Scientist: The target is the Holliday junction resolvase from Rudiviridae: MKNFRASGKYYEYKALDFLKQNGFFALRIPVSGTGKQPLPDIIAVRENTIYPIEVKSTSKNRIVIDDFQINKLFEFCKILSFCNCKPAILVFFKKYKNVILQEVYRNERTEIYFKK

The starting nanobody, numbered sequentially, is: QVQLQESGGGTVQPGGSLKLSCSAAPETTFSIQAMGWFRQAPGQEREFVAGIRWFDDSTYYADSVKGRFTISRDNAMNAVYLQMNSVKAEDTAVYYCAASAINFRDVFRSRSGYWGQGTQVTVSS

Here is the predicted structure of the unmutated complex.
């Protein structure tokens, strides 16, 4: 039986390194995903904007993000209503050593991909 | 790390044309999502000139260059060009190629990302 939680934790730490390299100050939210609270994997700040971020990994060159996951990030933004809050998804395309951080929007289909 | 190499700078007469090129070296990450050009004149802040998003090929221009400069990319997927037409003295600056691994709508408002070393463009008669 594989331990997917350990694999996700690895990419959450890699996400912090990526975010730091791109000018964010970022903190990992431990134990996210074990309860029903709308807690993102990471909360990051850059240039007066707060970014709740979900971290994903895939062996493919594309991933479609479930509307539930996107809504979860926007629910988190509600507690920050006095701030500019922009949900985003960070995807590690592990087989291709490719990384994409993409801003997401409510009521839009979210697909994150790159051309081979 | 992403390594960017600019070329094409030089001296050009007012009203003339010049084409800048920028390529990412083979050791570049596969996650480039946007590339563009910024410029800096002596004593001034670095300012955005033009950019192109990989995701949808949308292009963006500073008001000061709109209609005169054209940004494009080639089939190599890691190179970008700036065609500068009808140049003015005010276009004199060091031009920097920039690349980002971030797919945001406002990616060109940020100064974070990967930068080339710069290439001098001088407009003089």
């Amino acid at each position: 039986m594989k331990n997917f939680r350990a694999s996700g934790k690895y990419y959450e730490y890699k996400a912090l390194d990526f975010l730091k390299q791109n000018g964010f100050f970022a903190l990992r939210i431990p134990v996210s995903g074990t309860g029903k609270q709308p807690l993102p994997d990471i909360i990051a700040v850059r240039e007066n904007t707060i970014y709740p971020i979900e971290v994903k990994s895939t062996s493919k060159n594309r991933i479609v993000i479930d509307d539930f996951q996107i809504n979860k990030l926007f629910e988190f933004c509600k507690i920050l209503s006095f701030c500019n809050c922009k949900p985003a998804i960070l995807v590690f395309f592990k087989k291709y050593k490719n990384v994409i951080l993409q801003e997401v929007y409510r009521n839009e289909r979210t697909e994150i991909y790159f051309k081979k | 790390q992403v390594q960017l190499q600019e070329s094409g700078g030089g001296t050009v007469q007012p009203g003339g044309s010049l084409k800048l090129s920028c390529s990412a070296a083979p050791e570049t990450t596969f996650s480039i999502q946007a590339m563009g050009w910024f410029r800096q004149a002596p004593g001034q802040e670095r300012e955005f000139v033009a950019g192109i998003r990989w995701f949808d090929d949308s292009t963006y221009y500073a008001d000061s260059v709109k209609g005169r400069f054209t940004i494009s990319r080639d089939n190599a997927m890691n190179a970008v060009y700036l065609q500068m037409n009808s140049v003015k003295a005010e276009d004199t600056a060091v031009y920097y190629c920039a690349a980002s691994a971030i797919n945001f709508r406002d990616v060109f408002r940020s100064r974070s990302g990967y930068w080339g070393q710069g290439t001098q463009v001088t407009v003089s008669s």

All structures and outcomes here are computed, and none has been tested experimentally.

What does S31L/Q33E/S112A do?

Colleague: It is predicted to diminish binding sharply. In CDR1, S31 had a backbone hydrogen bond to target N98, and Q33 lay against target I100. The variant cannot be placed reliably, so the cause is unclear.

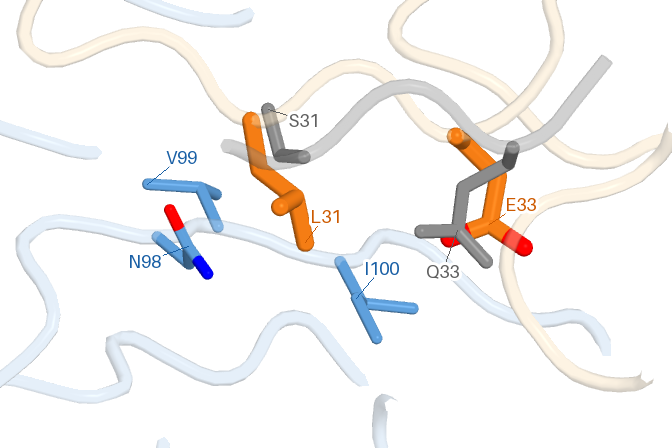
S31L and Q33E near target N98, V99 and I100, with old side chains gray, new ones orange and target residues blue. Each close-up shows one of several predicted models, with close polar atoms joined by dashes; the description keeps to bonds found in a majority of the models.

Scientist: And F55N/A101I/S110R?

Colleague: The modelled interface improves, and this becomes the template. The binder shifts. In CDR2, F55 only grazed target Y113, whereas N55 meets target F114 and pairs backbones with K115. In CDR3, the larger I101 trades target F18 for N22 and F24, plausibly filling that partly aromatic surface better. R110 finds no lasting partner. The substitutions share the credit.

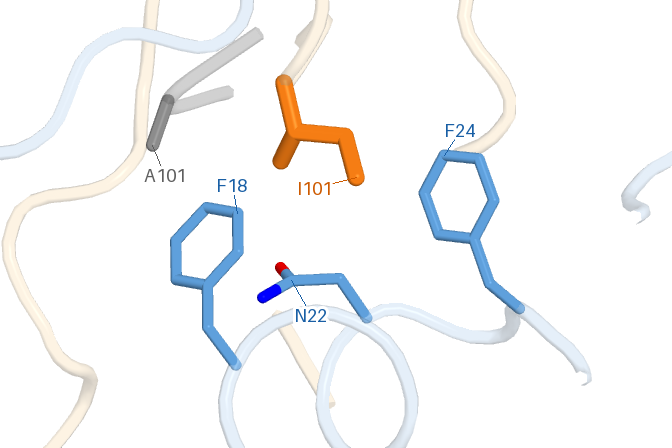
A101I beside target F18, N22 and F24.

Scientist: What about R105K/Y114H?

Colleague: Predicted binding holds level, so the template stays. K105 still lies against target Y105, exchanging a backbone hydrogen bond there for a salt bridge to target E108. H114 loses the tyrosine's bond to the backbone of target N22. Gain and loss may offset each other.

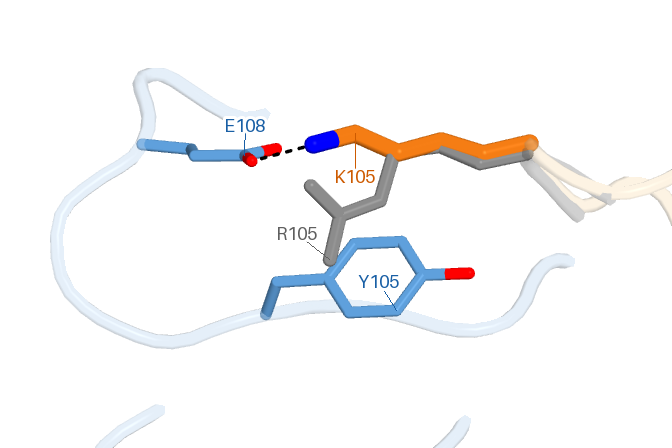
R105K beside target Y105 and E108.

Scientist: How does T29G/A34R/I101V fare?

Colleague: It is far less likely to bind, by the model, and has no trustworthy pose. Valine shortens the side chain that met target N22 and F24, while arginine adds bulk and charge at a CDR1 position without stable target contact. Either could contribute, as could glycine's flexibility.

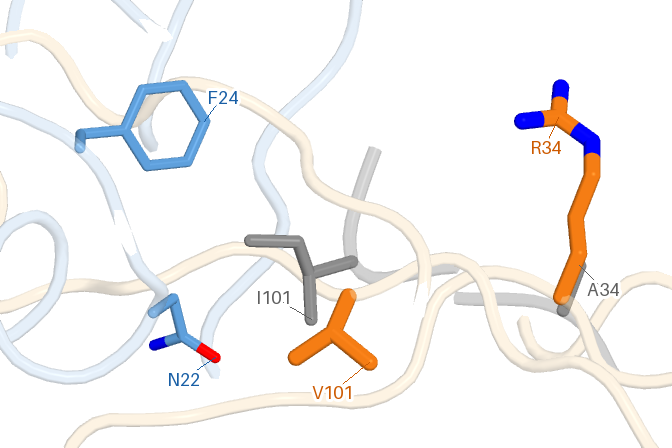
I101V and A34R with target N22 and F24, the variant overlaid on the earlier pose.

Scientist: Next is N55A/I101L/R110F.

Colleague: Computed binding is about unchanged, and we keep the template. In a shifted pose, A55 lets go of target F114 and K115. L101 moves to target F18 and pairs backbones with the target's own L101, while F110 rests on target R46 and E47. These contacts may compensate.

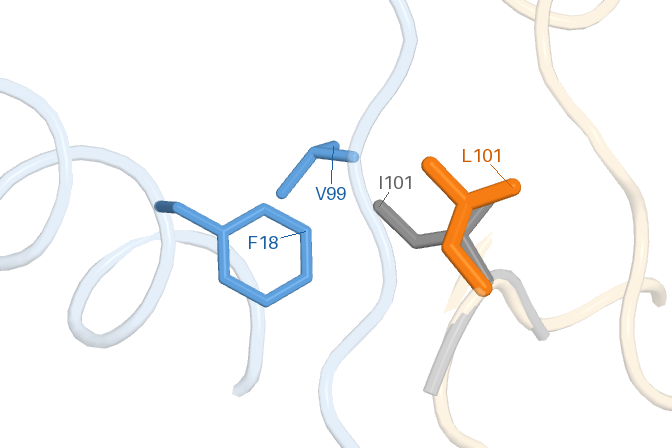
I101L near target F18 and V99, the old binder overlaid on the new pose.

Scientist: And A34I/S100D/S112F?

Colleague: This is a better predicted binder and our new template. S100 had no lasting partner, but D100 in CDR3 forms a salt bridge with target R46, and I101 now also reaches target F18. Charge pairing is an attractive explanation, though I34 and F112 could help shape the loops without holding the target themselves.

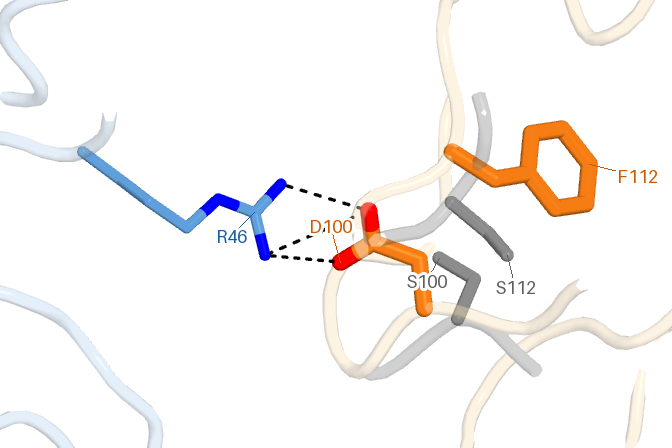
S112F and S100D with target R46.

Scientist: What happens with N103D/F104I/G113V?

Colleague: The modelled interface deteriorates badly. N103 paired its backbone with target L101 and E103, like an added strand, and hydrogen-bonded to Q102. D103 loses those bonds, perhaps repelled by target E103. I104 only brushes the target, and V113 gains contact with target R46.

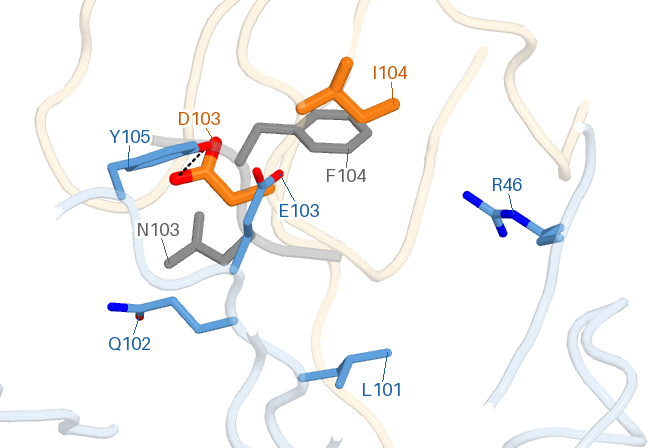
N103D and F104I near target R46, L101, Q102, E103 and Y105.

Scientist: And F30D/D56M/D106L?

Colleague: Computed binding goes down steeply. D56 in CDR2 hydrogen-bonded to target Y113 and lay against K115. Methionine cannot replace that polar bond and only skims Y113. The other positions had little contact, so D56M is the main suspect, though it is not isolated.

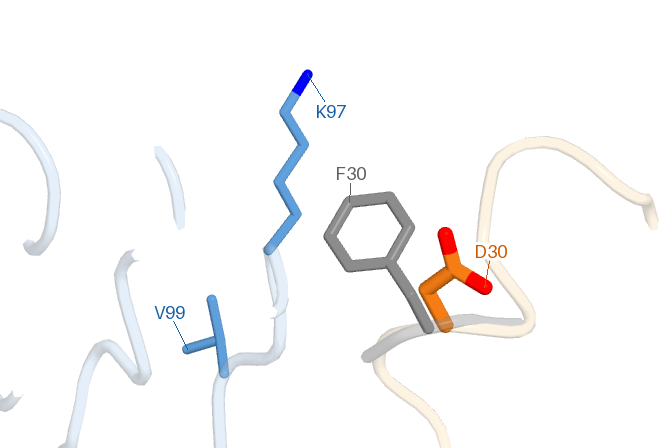
F30D near target K97 and V99.

Scientist: What does Q33L/F104Y give?

Colleague: A much poorer predicted binder. Q33 hydrogen-bonded to the backbone of target V99 and rested on I100. Leucine lacks the amide for that bond. The pose moves, and neither L33 nor Y104 keeps a stable hold.

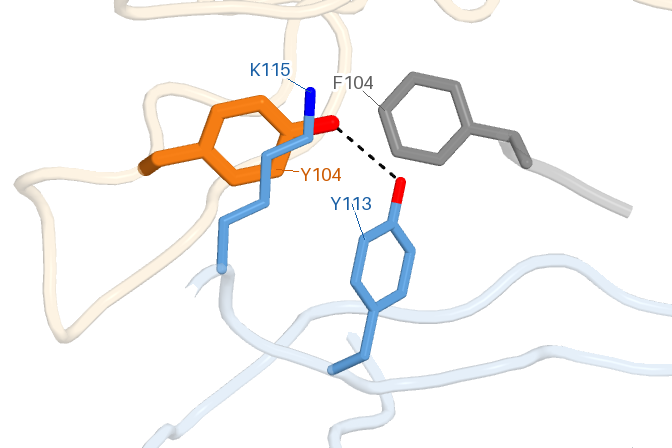
F104Y with target Y113 and K115, the old binder overlaid on the new pose.

Scientist: How about N103Y/R110N?

Colleague: The modelled interface is about as good, and the template stands. Y103 loses the hydrogen bonds to target Q102 but keeps the backbone pairing, which may matter more. N110 gives up the salt bridge R110 has by now formed with target E103, but also escapes the like charge of target K86.

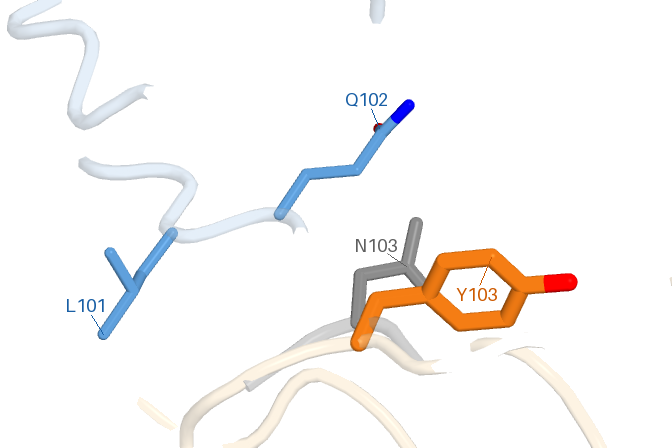
N103Y beside target L101 and Q102.

Scientist: What if N55F/I101A/F112S restores those starting residues?

Colleague: Predicted binding drops heavily, and the pose shifts. F55 lies on target Y113 without the hydrogen bonds N55 made to the target backbone. A101 seems too small to cover target F18, N22 and F24 as isoleucine did. S112 just grazes target E47.

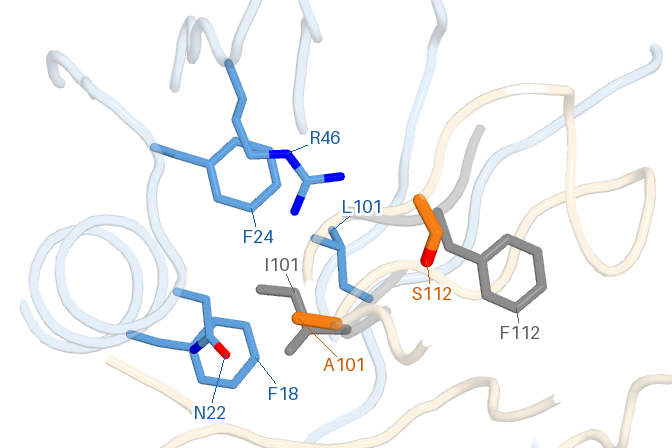
I101A and F112S near target F18, N22, F24, R46 and L101.

Scientist: And N55G/I101L/Y114H?

Colleague: It is much less likely to bind, by the model, with no dependable pose. I101L and Y114H each appeared in neutral steps, so glycine may loosen CDR2, or disturbing the contacts with target K115, F24 and N22 together may be too much.

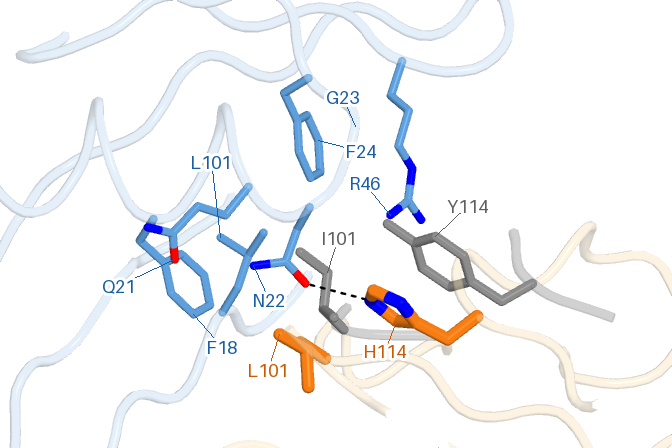
I101L and Y114H near target F18, N22, F24 and R46.

Scientist: What about N55L/F104Y/R105W?

Colleague: Computed binding stays much the same, so nothing carries forward. L55 leaves target F114 and K115 for the hydrophobic I100. The new hydroxyl lets Y104 hydrogen-bond to target R46. W105 loses the salt bridge to target E108 but keeps its contact with Y105 and backbone bond to E103. F104Y is thus tolerable here, which points toward Q33L in the earlier pair.

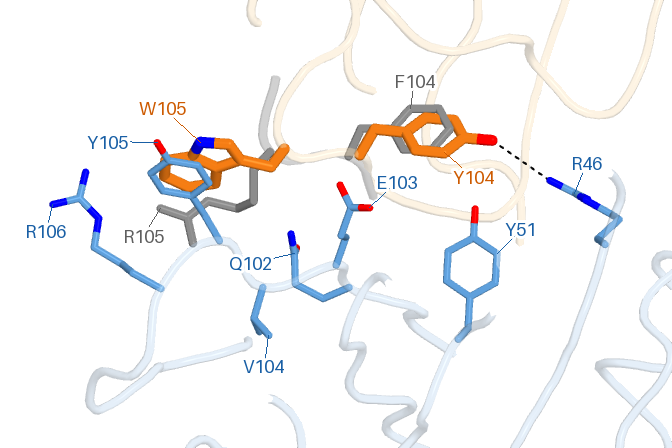
R105W and F104Y near target R46, Y51, E103 and Y105.

Scientist: Next, Q33K/D100Q/R105W?

Colleague: The modelled interface deteriorates severely, leaving no credible pose. R105W was just tolerated, so suspicion falls on replacing Q33, which bonded to target V99, and on neutralizing D100, the partner of target R46.

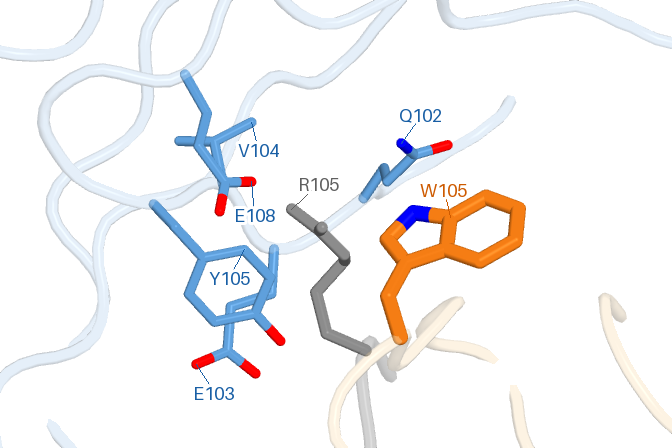
R105W near target E103, Y105 and E108.

Scientist: And F30H/S31I/F104Y?

Colleague: This is a far poorer predicted binder, with an uncertain pose. Little S31 sat against target F18, where isoleucine might be crowded. That would fit the earlier step containing S31L, but neither substitution came alone.

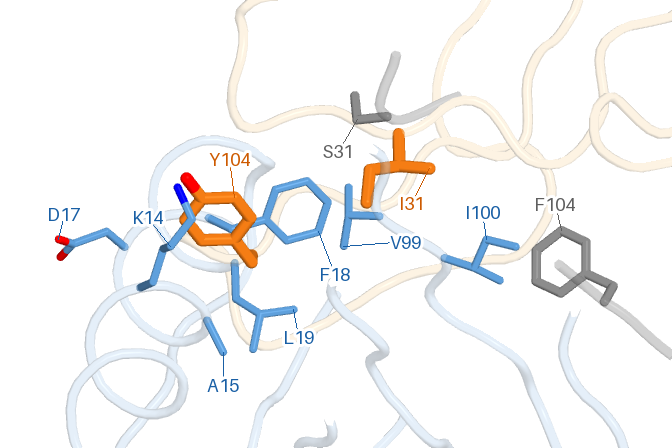
F104Y and S31I with target F18, V99 and I100, the variant overlaid on the earlier pose.

Scientist: How does N55K/I102N/R105I do?

Colleague: It is predicted to diminish binding greatly. I102 in CDR3 nestled among target F24, Y51 and L101. N102 loses both rings and hydrogen-bonds to target E103, probably a poor trade on this hydrophobic patch. K55 also loses the backbone pairing with target K115, and I105 the salt bridge to target E108.

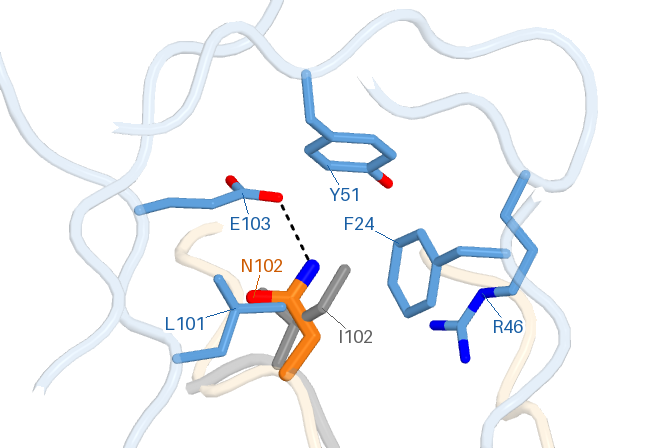
I102N among target F24, R46, Y51, L101 and E103.

Scientist: And N103W/R105M/Y114E?

Colleague: Computed binding goes down a long way. W103 keeps the backbone pairing, as tyrosine did, but M105 loses the salt bridge to target E108, and E114 the bond to target N22. Similar losses were tolerated separately, so the contacts explain the drop only if they add up.

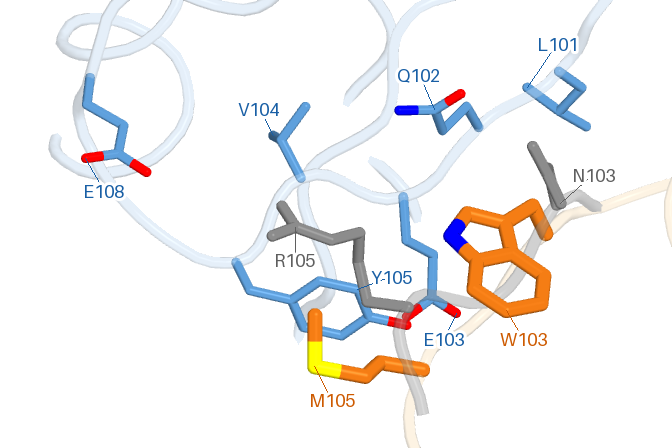
N103W and R105M near target L101, Q102, E103, Y105 and E108.

Scientist: What does T28R/I102V do?

Colleague: It is predicted to boost binding and becomes the template. V102 stays hydrophobic, keeping target Y51 and L101 while exchanging F24 for E103. In CDR1, R28 brushes target Q21 and N22, where threonine had no stable contact. These small changes do not clearly explain the gain.

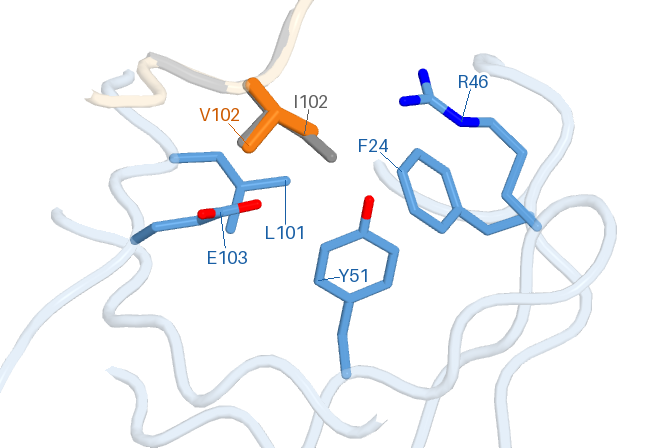
I102V among target F24, R46, Y51, L101 and E103.

Scientist: Which design is best overall?

Colleague: That one, carrying T28R/A34I/F55N/S100D/A101I/I102V/S110R/S112F. It is a far better predicted binder than the start, with a confidently modelled interface: QVQLQESGGGTVQPGGSLKLSCSAAPERTFSIQIMGWFRQAPGQEREFVAGIRWNDDSTYYADSVKGRFTISRDNAMNAVYLQMNSVKAEDTAVYYCAADIVNFRDVFRRRFGYWGQGTQVTVSS

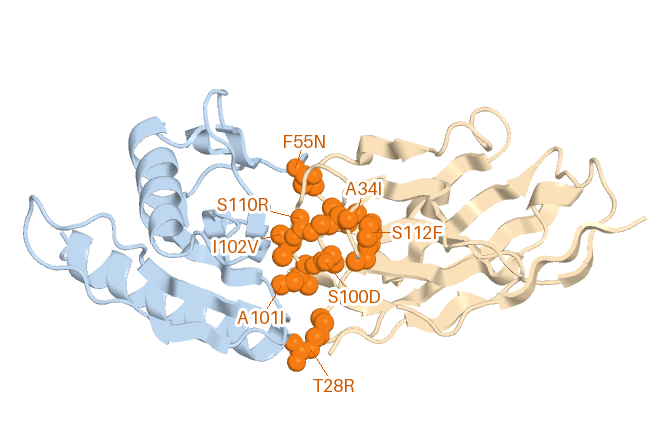
The final complex, with the target pale blue, the binder pale orange and side chains that differ from the start as orange spheres.

Scientist: So what does this target want?

Colleague: The predictions favor a CDR3 that pairs its backbone with target L101 and E103 through position 103, where asparagine or tyrosine serves. Beside it, they favor hydrophobic side chains: isoleucine at 101 against target F18 and F24, and valine or isoleucine at 102 against target Y51 and L101. D100 complements target R46. R105 and R110 pair with target E108 and E103, though both can be replaced in some combinations.

Outside CDR3, they favor Q33 bonding to target V99, a small residue at 31, D56 against target Y113, and N55 along the target's tail, although alanine and leucine at 55 appear in neutral steps.

They argue against replacing Q33 or D56, enlarging S31, neutralizing D100, shrinking I101, making 102 polar or putting an acid at 103. Since substitutions always came in groups, each preference is an inference.